The target is a thiol-disulfide isomerase/thioredoxin from Bacillaceae, or possibly one domain of it.

Target sequence: MELKKVTLEEAKEGIEQKRLYFLYLYGTNCSVCHALLPQVEDVLKDFPQITREKLNVHEIPEAAGAFSVFTIPVLLLYVNGKESIREARFVNIESFRSSLNRIVTLLD

The site spans the target's C-terminal helix and tail (R102 to D108), a strand region (V79 to R86) and the loop residue R19. The binder is a 116-residue nanobody.

Starting sequence: QLQLVESGGGLVQAGGSMRLSCAASGTFDILGTGWHRQAPGKQRELVAKINERGTSYDDSVKGRFTISRDNTKNTVYLQMNSLKVEDTAVYYCAALVFEGGVKDYWGQGTQVTVSS

The predicted pose of the binder on its target:
Amino acid sequence: MELKKVTLEEAKEGIEQKRLYFLYLYGTNCSVCHALLPQVEDVLKDFPQITREKLNVHEIPEAAGAFSVFTIPVLLLYVNGKESIREARFVNIESFRSSLNRIVTLLD
Amino acid sequence: QLQLVESGGGLVQAGGSMRLSCAASGTFDILGTGWHRQAPGKQRELVAKINERGTSYDDSVKGRFTISRDNTKNTVYLQMNSLKVEDTAVYYCAALVFEGGVKDYWGQGTQVTVSS
């Protein structure tokens, strides 16, 4: 299931309103971002309770400050509005899956 | 660093009852707590959990097990009634904690043995 592309305001609403909210922070012409995204999408298929969206920080530069982005891609999970997972740049996809599973098991 | 200490396990006859305790040390933002069990030759499974939304139980223990929390003692309990031989396992307490991100902590486990 593809991630919906959102604005900064939409991402802030998702963080505030959703119990489990995932945000993929990427950029235009980011080959690592393009290679990683399908793997992130595959992991998230097993977690339908997690709202998943993506935001292009090259198109929305103020998002880099809002989410403390120093490199891309960045994977963020928010639980009840609190940043609970942050993985950046050299993401281990199986470690990410394990973190999601631990959170969903006790909180969903 | 969070430390979880389980207690209350032991030997009990089928049909009996037992109460497990999971005491947490320190000051923590605990997001959720659960009891897991691992029977010989089986994978660890969640049997009960408690979080801000309430409690939840595996179907195999519904109506027999009750999870509860005493915030004054920082302790989570598992009351196990109508115990069956298939409930025999090592029981582990686990907690998710907000500590600059989400981390999980586990106790060392307590053996529960249900004899026929």

All structures and binding effects here are computed, and none has been measured. Each mutant is compared with the parent sequence, the best design up to that point. Numbering is sequential along each chain, with no antibody scheme, and residues belong to the binder unless marked as the target's.

## Mutant 1: K49F

What is K49F predicted to do to the interaction?

Result: It loosens it. In CDR2, K49 hydrogen-bonds to the backbone of target T105 and D108 and rests against target L106. The mutant cannot be placed reliably, but phenylalanine's inability to donate those bonds is a likely cause.

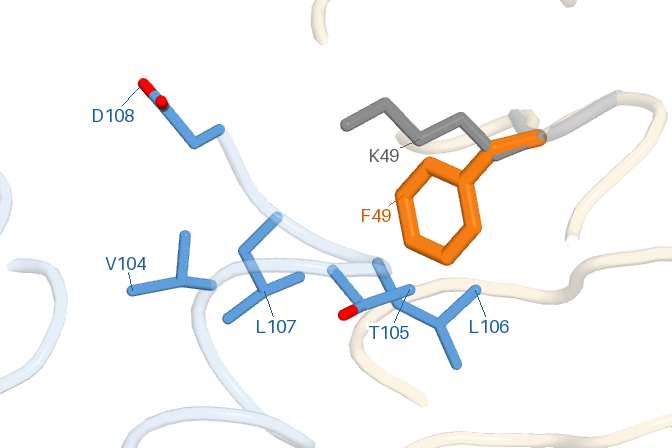
K49F overlaid on the parent's pose near target V104 to D108, with the old side chain gray, the new one orange and target residues blue. Dashes in these pictures mark polar contacts in a single prediction; the text goes by what most predictions agree on, which may be fewer bonds.

## Mutant 2: E52S

Does E52S retain less predicted affinity than the parent sequence?

Result: Yes, it retains less. E52 in CDR2 forms a salt bridge with target R19 and a hydrogen bond with target N80. Serine's contacts are uncertain, but a neutral side chain cannot keep the bridge.

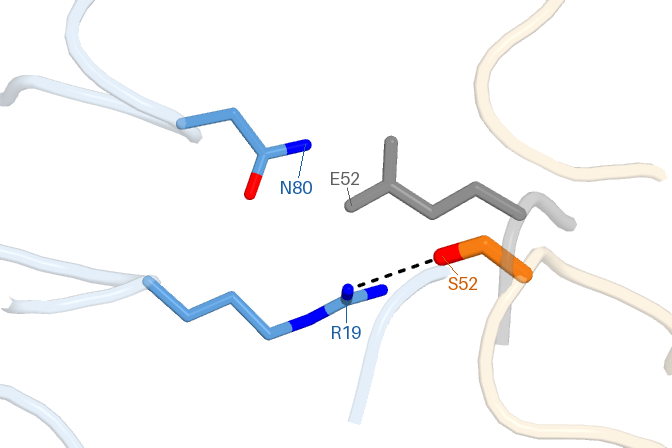
E52S beside target R19 and N80.

## Mutant 3: N51M

Does N51M do anything to predicted binding?

Result: Yes, it weakens it. N51 in CDR2 hydrogen-bonds to the backbone of target L106 and L107. No dependable pose emerges, though methionine's lack of an amide probably costs those bonds.

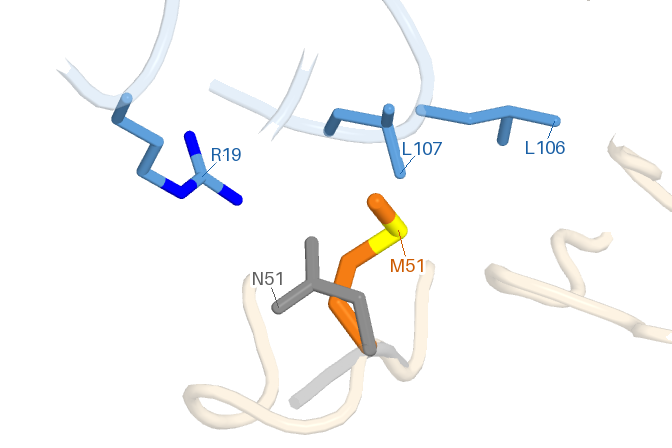
N51M overlaid on the parent's pose near target R19, L106 and L107.

## Mutant 4: K49M

For predicted binding, is K49M an upgrade or a downgrade?

Result: A downgrade. Methionine resembles lysine's hydrocarbon stem but lacks the charged tip that bonds to the target backbone. Its placement is unresolved, yet the loss suggests that a greasy chain alone is insufficient.

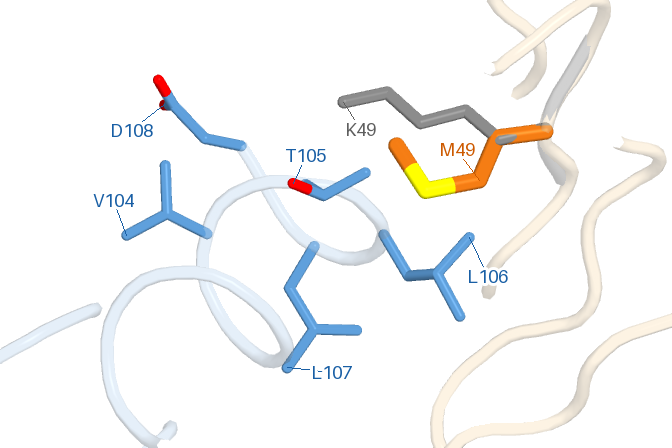
K49M overlaid on the parent's pose near target V104 to D108.

## Mutant 5: G34E

In what direction, if any, does G34E move predicted binding?

Result: Downward. G34 in CDR1 only grazes target L106. The mutant has no trustworthy pose, but glutamate may force bulk and charge against that leucine.

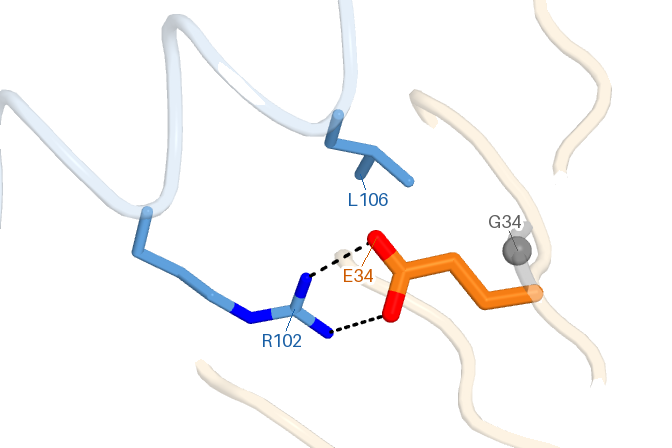
G34E beside target R102 and L106.

## Mutant 6: L96F

L96F is predicted to impair recognition of the target. True?

Result: True. L96 in CDR3 nestles among target R102, I103, L106 and L107. Where the ring would settle is unclear, but since it is also hydrophobic, shape probably matters here.

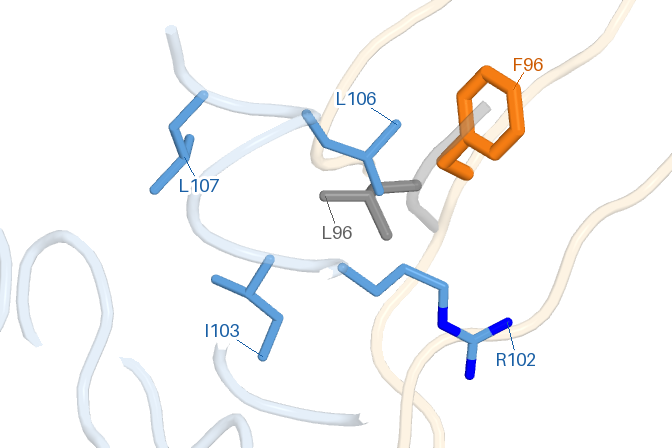
L96F among target R102, I103, L106 and L107.

## Mutant 7: E52D and K103T

What are E52D and K103T together predicted to do to the interaction?

Result: They tighten it, and both enter the parent sequence. The shorter D52 keeps the salt bridge to target R19 and the hydrogen bond to target N80. Position 103 in CDR3 makes no lasting contact before or after. These contacts do not explain the gain, and neither change can be credited alone.

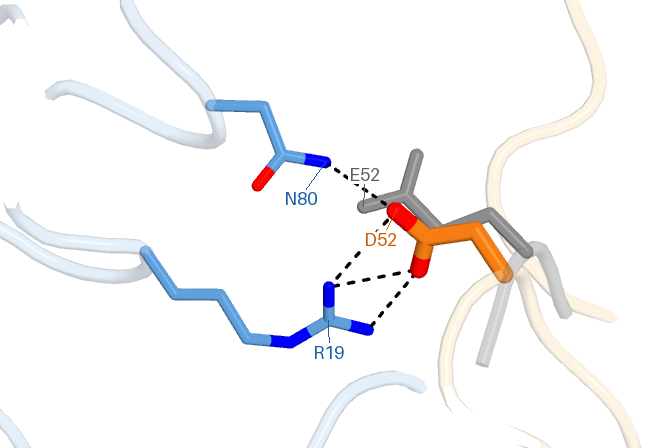
E52D beside target R19 and N80.

## Mutant 8: A94M and L96T

Does the mutant with A94M and L96T retain less predicted affinity than the parent sequence?

Result: Yes, far less. In CDR3, A94 skims target L106, while L96 lies against target I103, L106 and L107. Methionine may crowd the helix, or threonine may cover it poorly, but no reliable pose settles which.

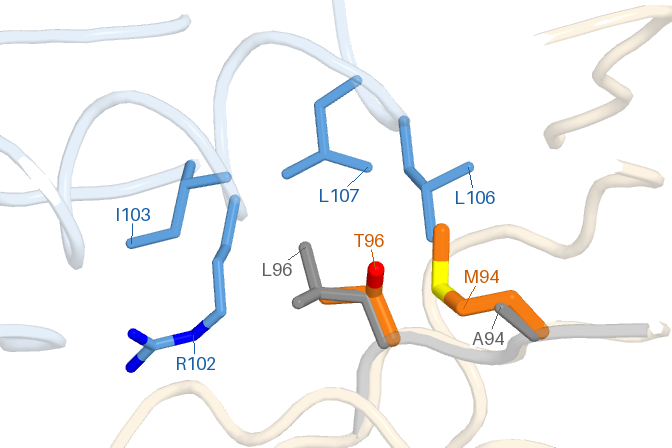
A94M and L96T overlaid on the parent's pose near target R102, I103, L106 and L107.

## Mutant 9: L31N and F98Y

Do L31N and F98Y together do anything to predicted binding?

Result: Yes, they weaken it. Position 31 in CDR1 still touches target L107, and position 98 in CDR3 still touches target K82, so the contacts explain little. Polar asparagine may suit the target leucine less well, but its effect is not isolated.

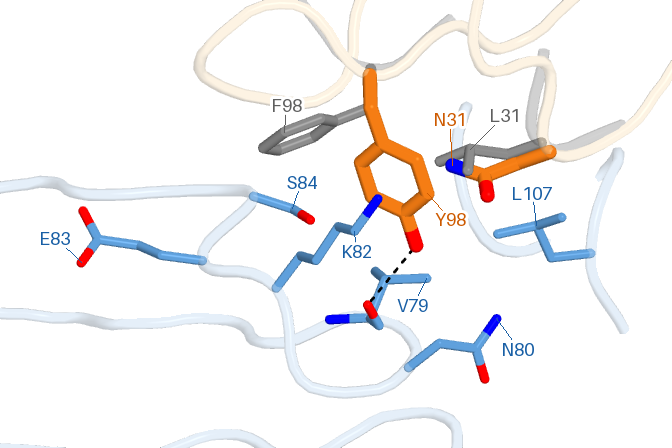
L31N and F98Y with target residues including K82 and L107.

## Mutant 10: N51D

Is N51D an upgrade or a downgrade for predicted binding?

Result: A large downgrade. N51 hydrogen-bonds to target R19 and the backbone of target L106 and L107. Aspartate, whose placement is uncertain, has a similar shape but cannot donate hydrogen bonds. Its charge probably also sits badly among the carbonyl oxygens at the helix end.

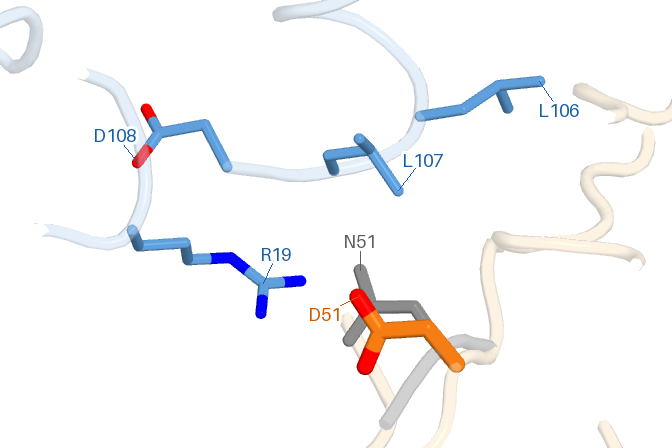
N51D overlaid on the parent's pose near target R19 and L106 to D108.

## Mutant 11: G32V

Which way, if any, does G32V move predicted binding?

Result: Sharply downward. G32 in CDR1 lightly brushes target L106 and L107. The mutant yields no convincing pose, but branched valine may be too large for the space.

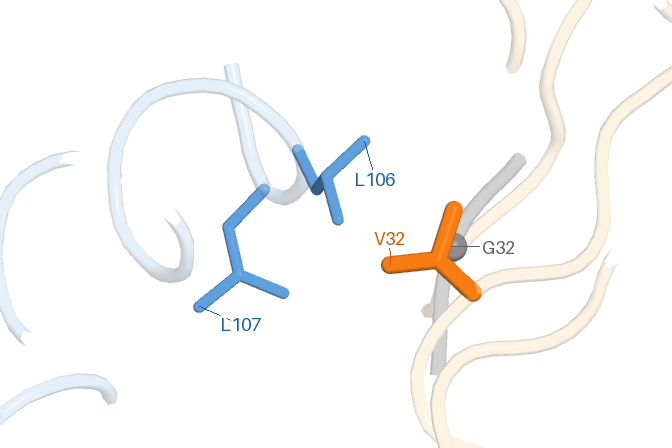
G32V beside target L106 and L107.

## Mutant 12: D52R and F98G

D52R with F98G is predicted to impair recognition. True?

Result: True. Position 52 loses target R19 and N80, and position 98 loses target K82. The salt bridge from D29 to target K82 also goes, although V102 gains contacts with target V79 and S84. Placing a positive charge near target R19 and removing the ring could both contribute.

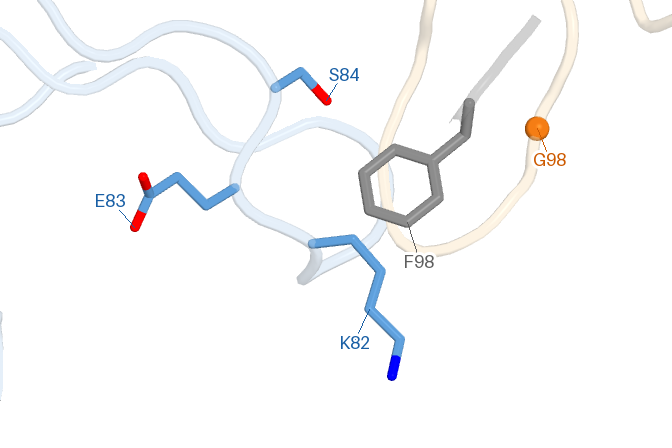
F98G beside target K82, E83 and S84.

## Mutant 13: K49N

What does K49N do to the modelled interaction?

Result: It loosens it greatly. Asparagine can donate hydrogen bonds, but it is neutral and probably too short to reach the backbone of target T105 and D108 as lysine does. Its own contacts remain unresolved.

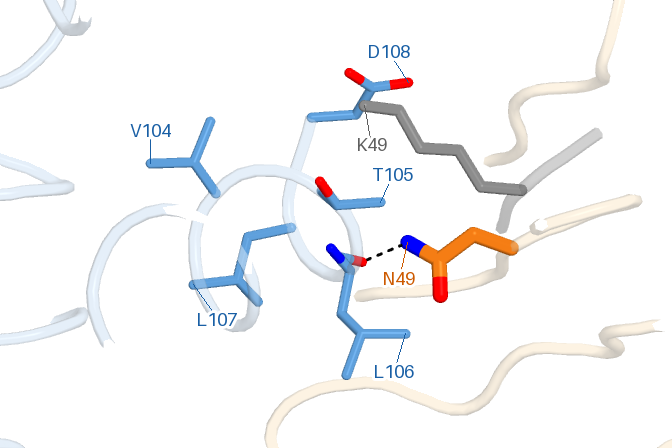
K49N beside target V104 to D108.

## Mutant 14: K49R

Does K49R retain less predicted affinity than the parent sequence?

Result: No, it retains about the same, and K49 stays. Arginine keeps the contact with target L106 and the bond to the backbone of target D108, though not that to target T105. All the changes at this position point to a need for a long, positive hydrogen-bond donor.

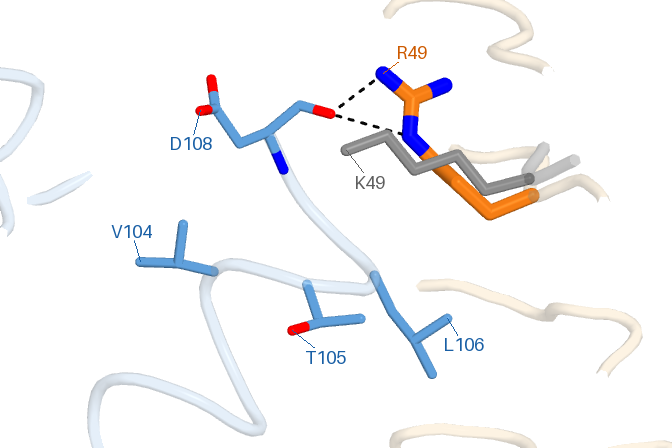
K49R beside target V104, T105, L106 and D108.

## Mutant 15: G101R

Does G101R affect predicted binding at all?

Result: Yes, it strengthens it and joins the parent sequence. G101 in CDR3 hardly reaches target S84, whereas arginine forms a salt bridge with target E83, despite the nearby positive charge of target R86. V102 gains contact with target V79 and rearranges its backbone bonding to engage both target E83 and S84. These gains seem to outweigh the lost contacts of L31 with target L107 and L46 with target T105.

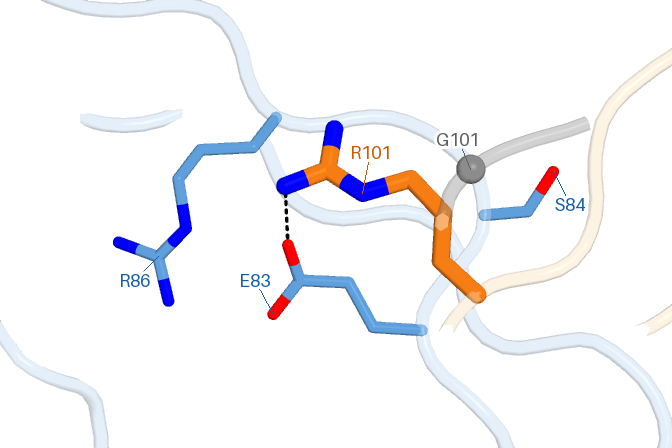
G101R beside target E83, S84 and R86.

## Mutant 16: L96D

For predicted binding, is L96D an upgrade or a downgrade?

Result: A severe downgrade. Leucine covers target I103, L106 and L107. Aspartate cannot be positioned with confidence, but burying a charge on this hydrophobic patch is probably costly.

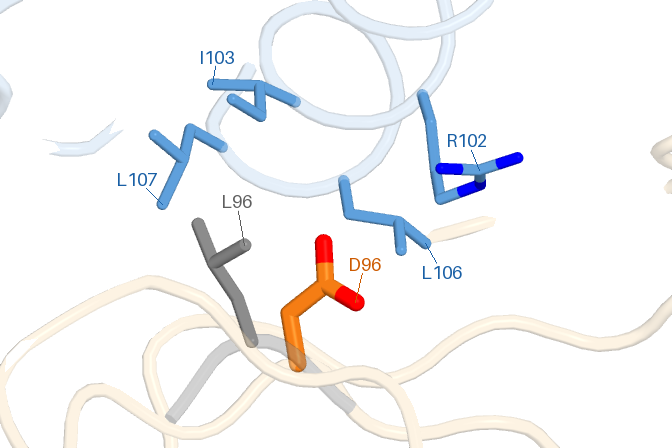
L96D among target R102, I103, L106 and L107.

## Mutant 17: F98Y and V102L

In what direction, if any, do F98Y and V102L move predicted binding?

Result: Steeply downward. Y98 keeps target K82 and adds contacts with target E83 and S84. L102 touches target S84 and I103 but loses valine's contact with target V79 and its backbone bonds to target E83 and S84. Disrupted strand pairing may be responsible, but F98Y, present in two mutants predicted to be weaker, cannot be cleared.

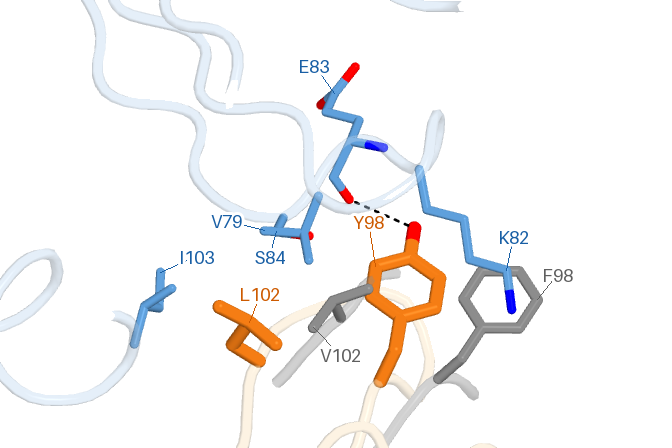
F98Y and V102L near target V79, K82 to S84 and I103.

## Mutant 18: T33P and L96I

T33P with L96I is predicted to impair recognition. True?

Result: True, and badly. T33 in CDR1 makes only glancing contact with target L106, while L96 sits on the hydrophobic patch. Proline may distort the backbone, or isoleucine's branching may fit poorly. The pose is uncertain and the effects cannot be separated.

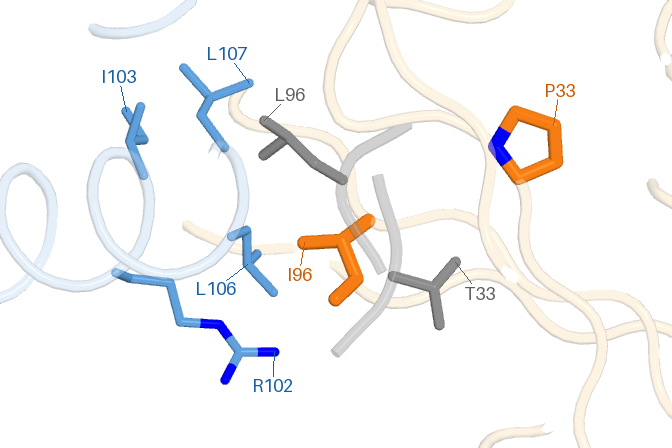
T33P and L96I near target R102, I103, L106 and L107.

## Mutant 19: G32A

What is G32A predicted to do to the interaction?

Result: It tightens it, and the change is kept. Glycine scarcely meets target L106, while alanine rests against it. Taken with G32V, this suggests a gap with room for a methyl group but not a branched side chain.

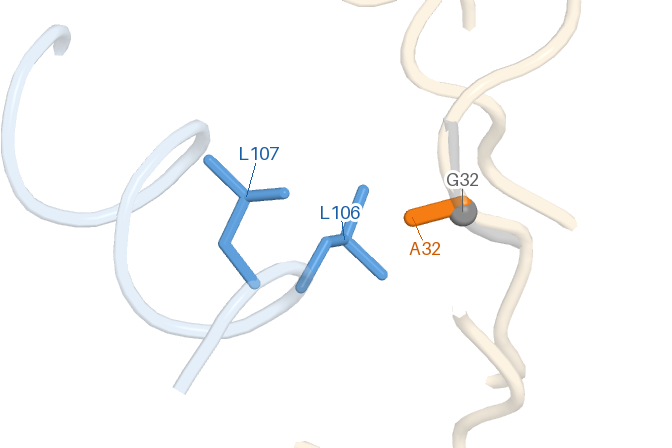
G32A beside target L106 and L107.

## What the predictions favor

The best design carries G32A, E52D, G101R and K103T. It is predicted to bind far better than the start, with moderate confidence in its modelled interface.

Final sequence: QLQLVESGGGLVQAGGSMRLSCAASGTFDILATGWHRQAPGKQRELVAKINDRGTSYDDSVKGRFTISRDNTKNTVYLQMNSLKVEDTAVYYCAALVFEGRVTDYWGQGTQVTVSS

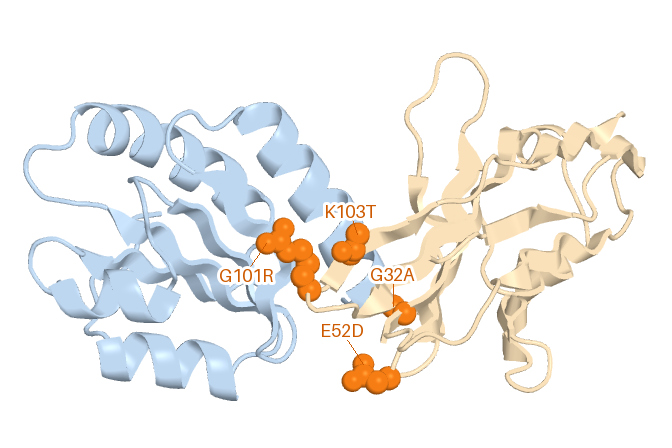
The final complex, with the target pale blue, the binder pale orange and the changed side chains as orange spheres.

Against the target helix, the predictions favor closely fitted hydrophobic side chains: leucine at 96 and alanine at 32. At the helix end they favor hydrogen-bond donors, with lysine or arginine at 49 and asparagine at 51. Acidic residues meet the target's arginines, D52 pairing with target R19 and D104 with target R102, although D104 is never varied.

Along the target strand, the favored design keeps F98 against target K82 and the V102 backbone bonded to target E83 and S84. Arginine is favored over glycine at 101, though its salt bridge is not among the final model's contacts.

The predictions disfavor neutral residues at 49, loss of the amide at 51 or the acid at 52, valine at 32, glutamate at 34, and an aromatic or acidic side chain at 96.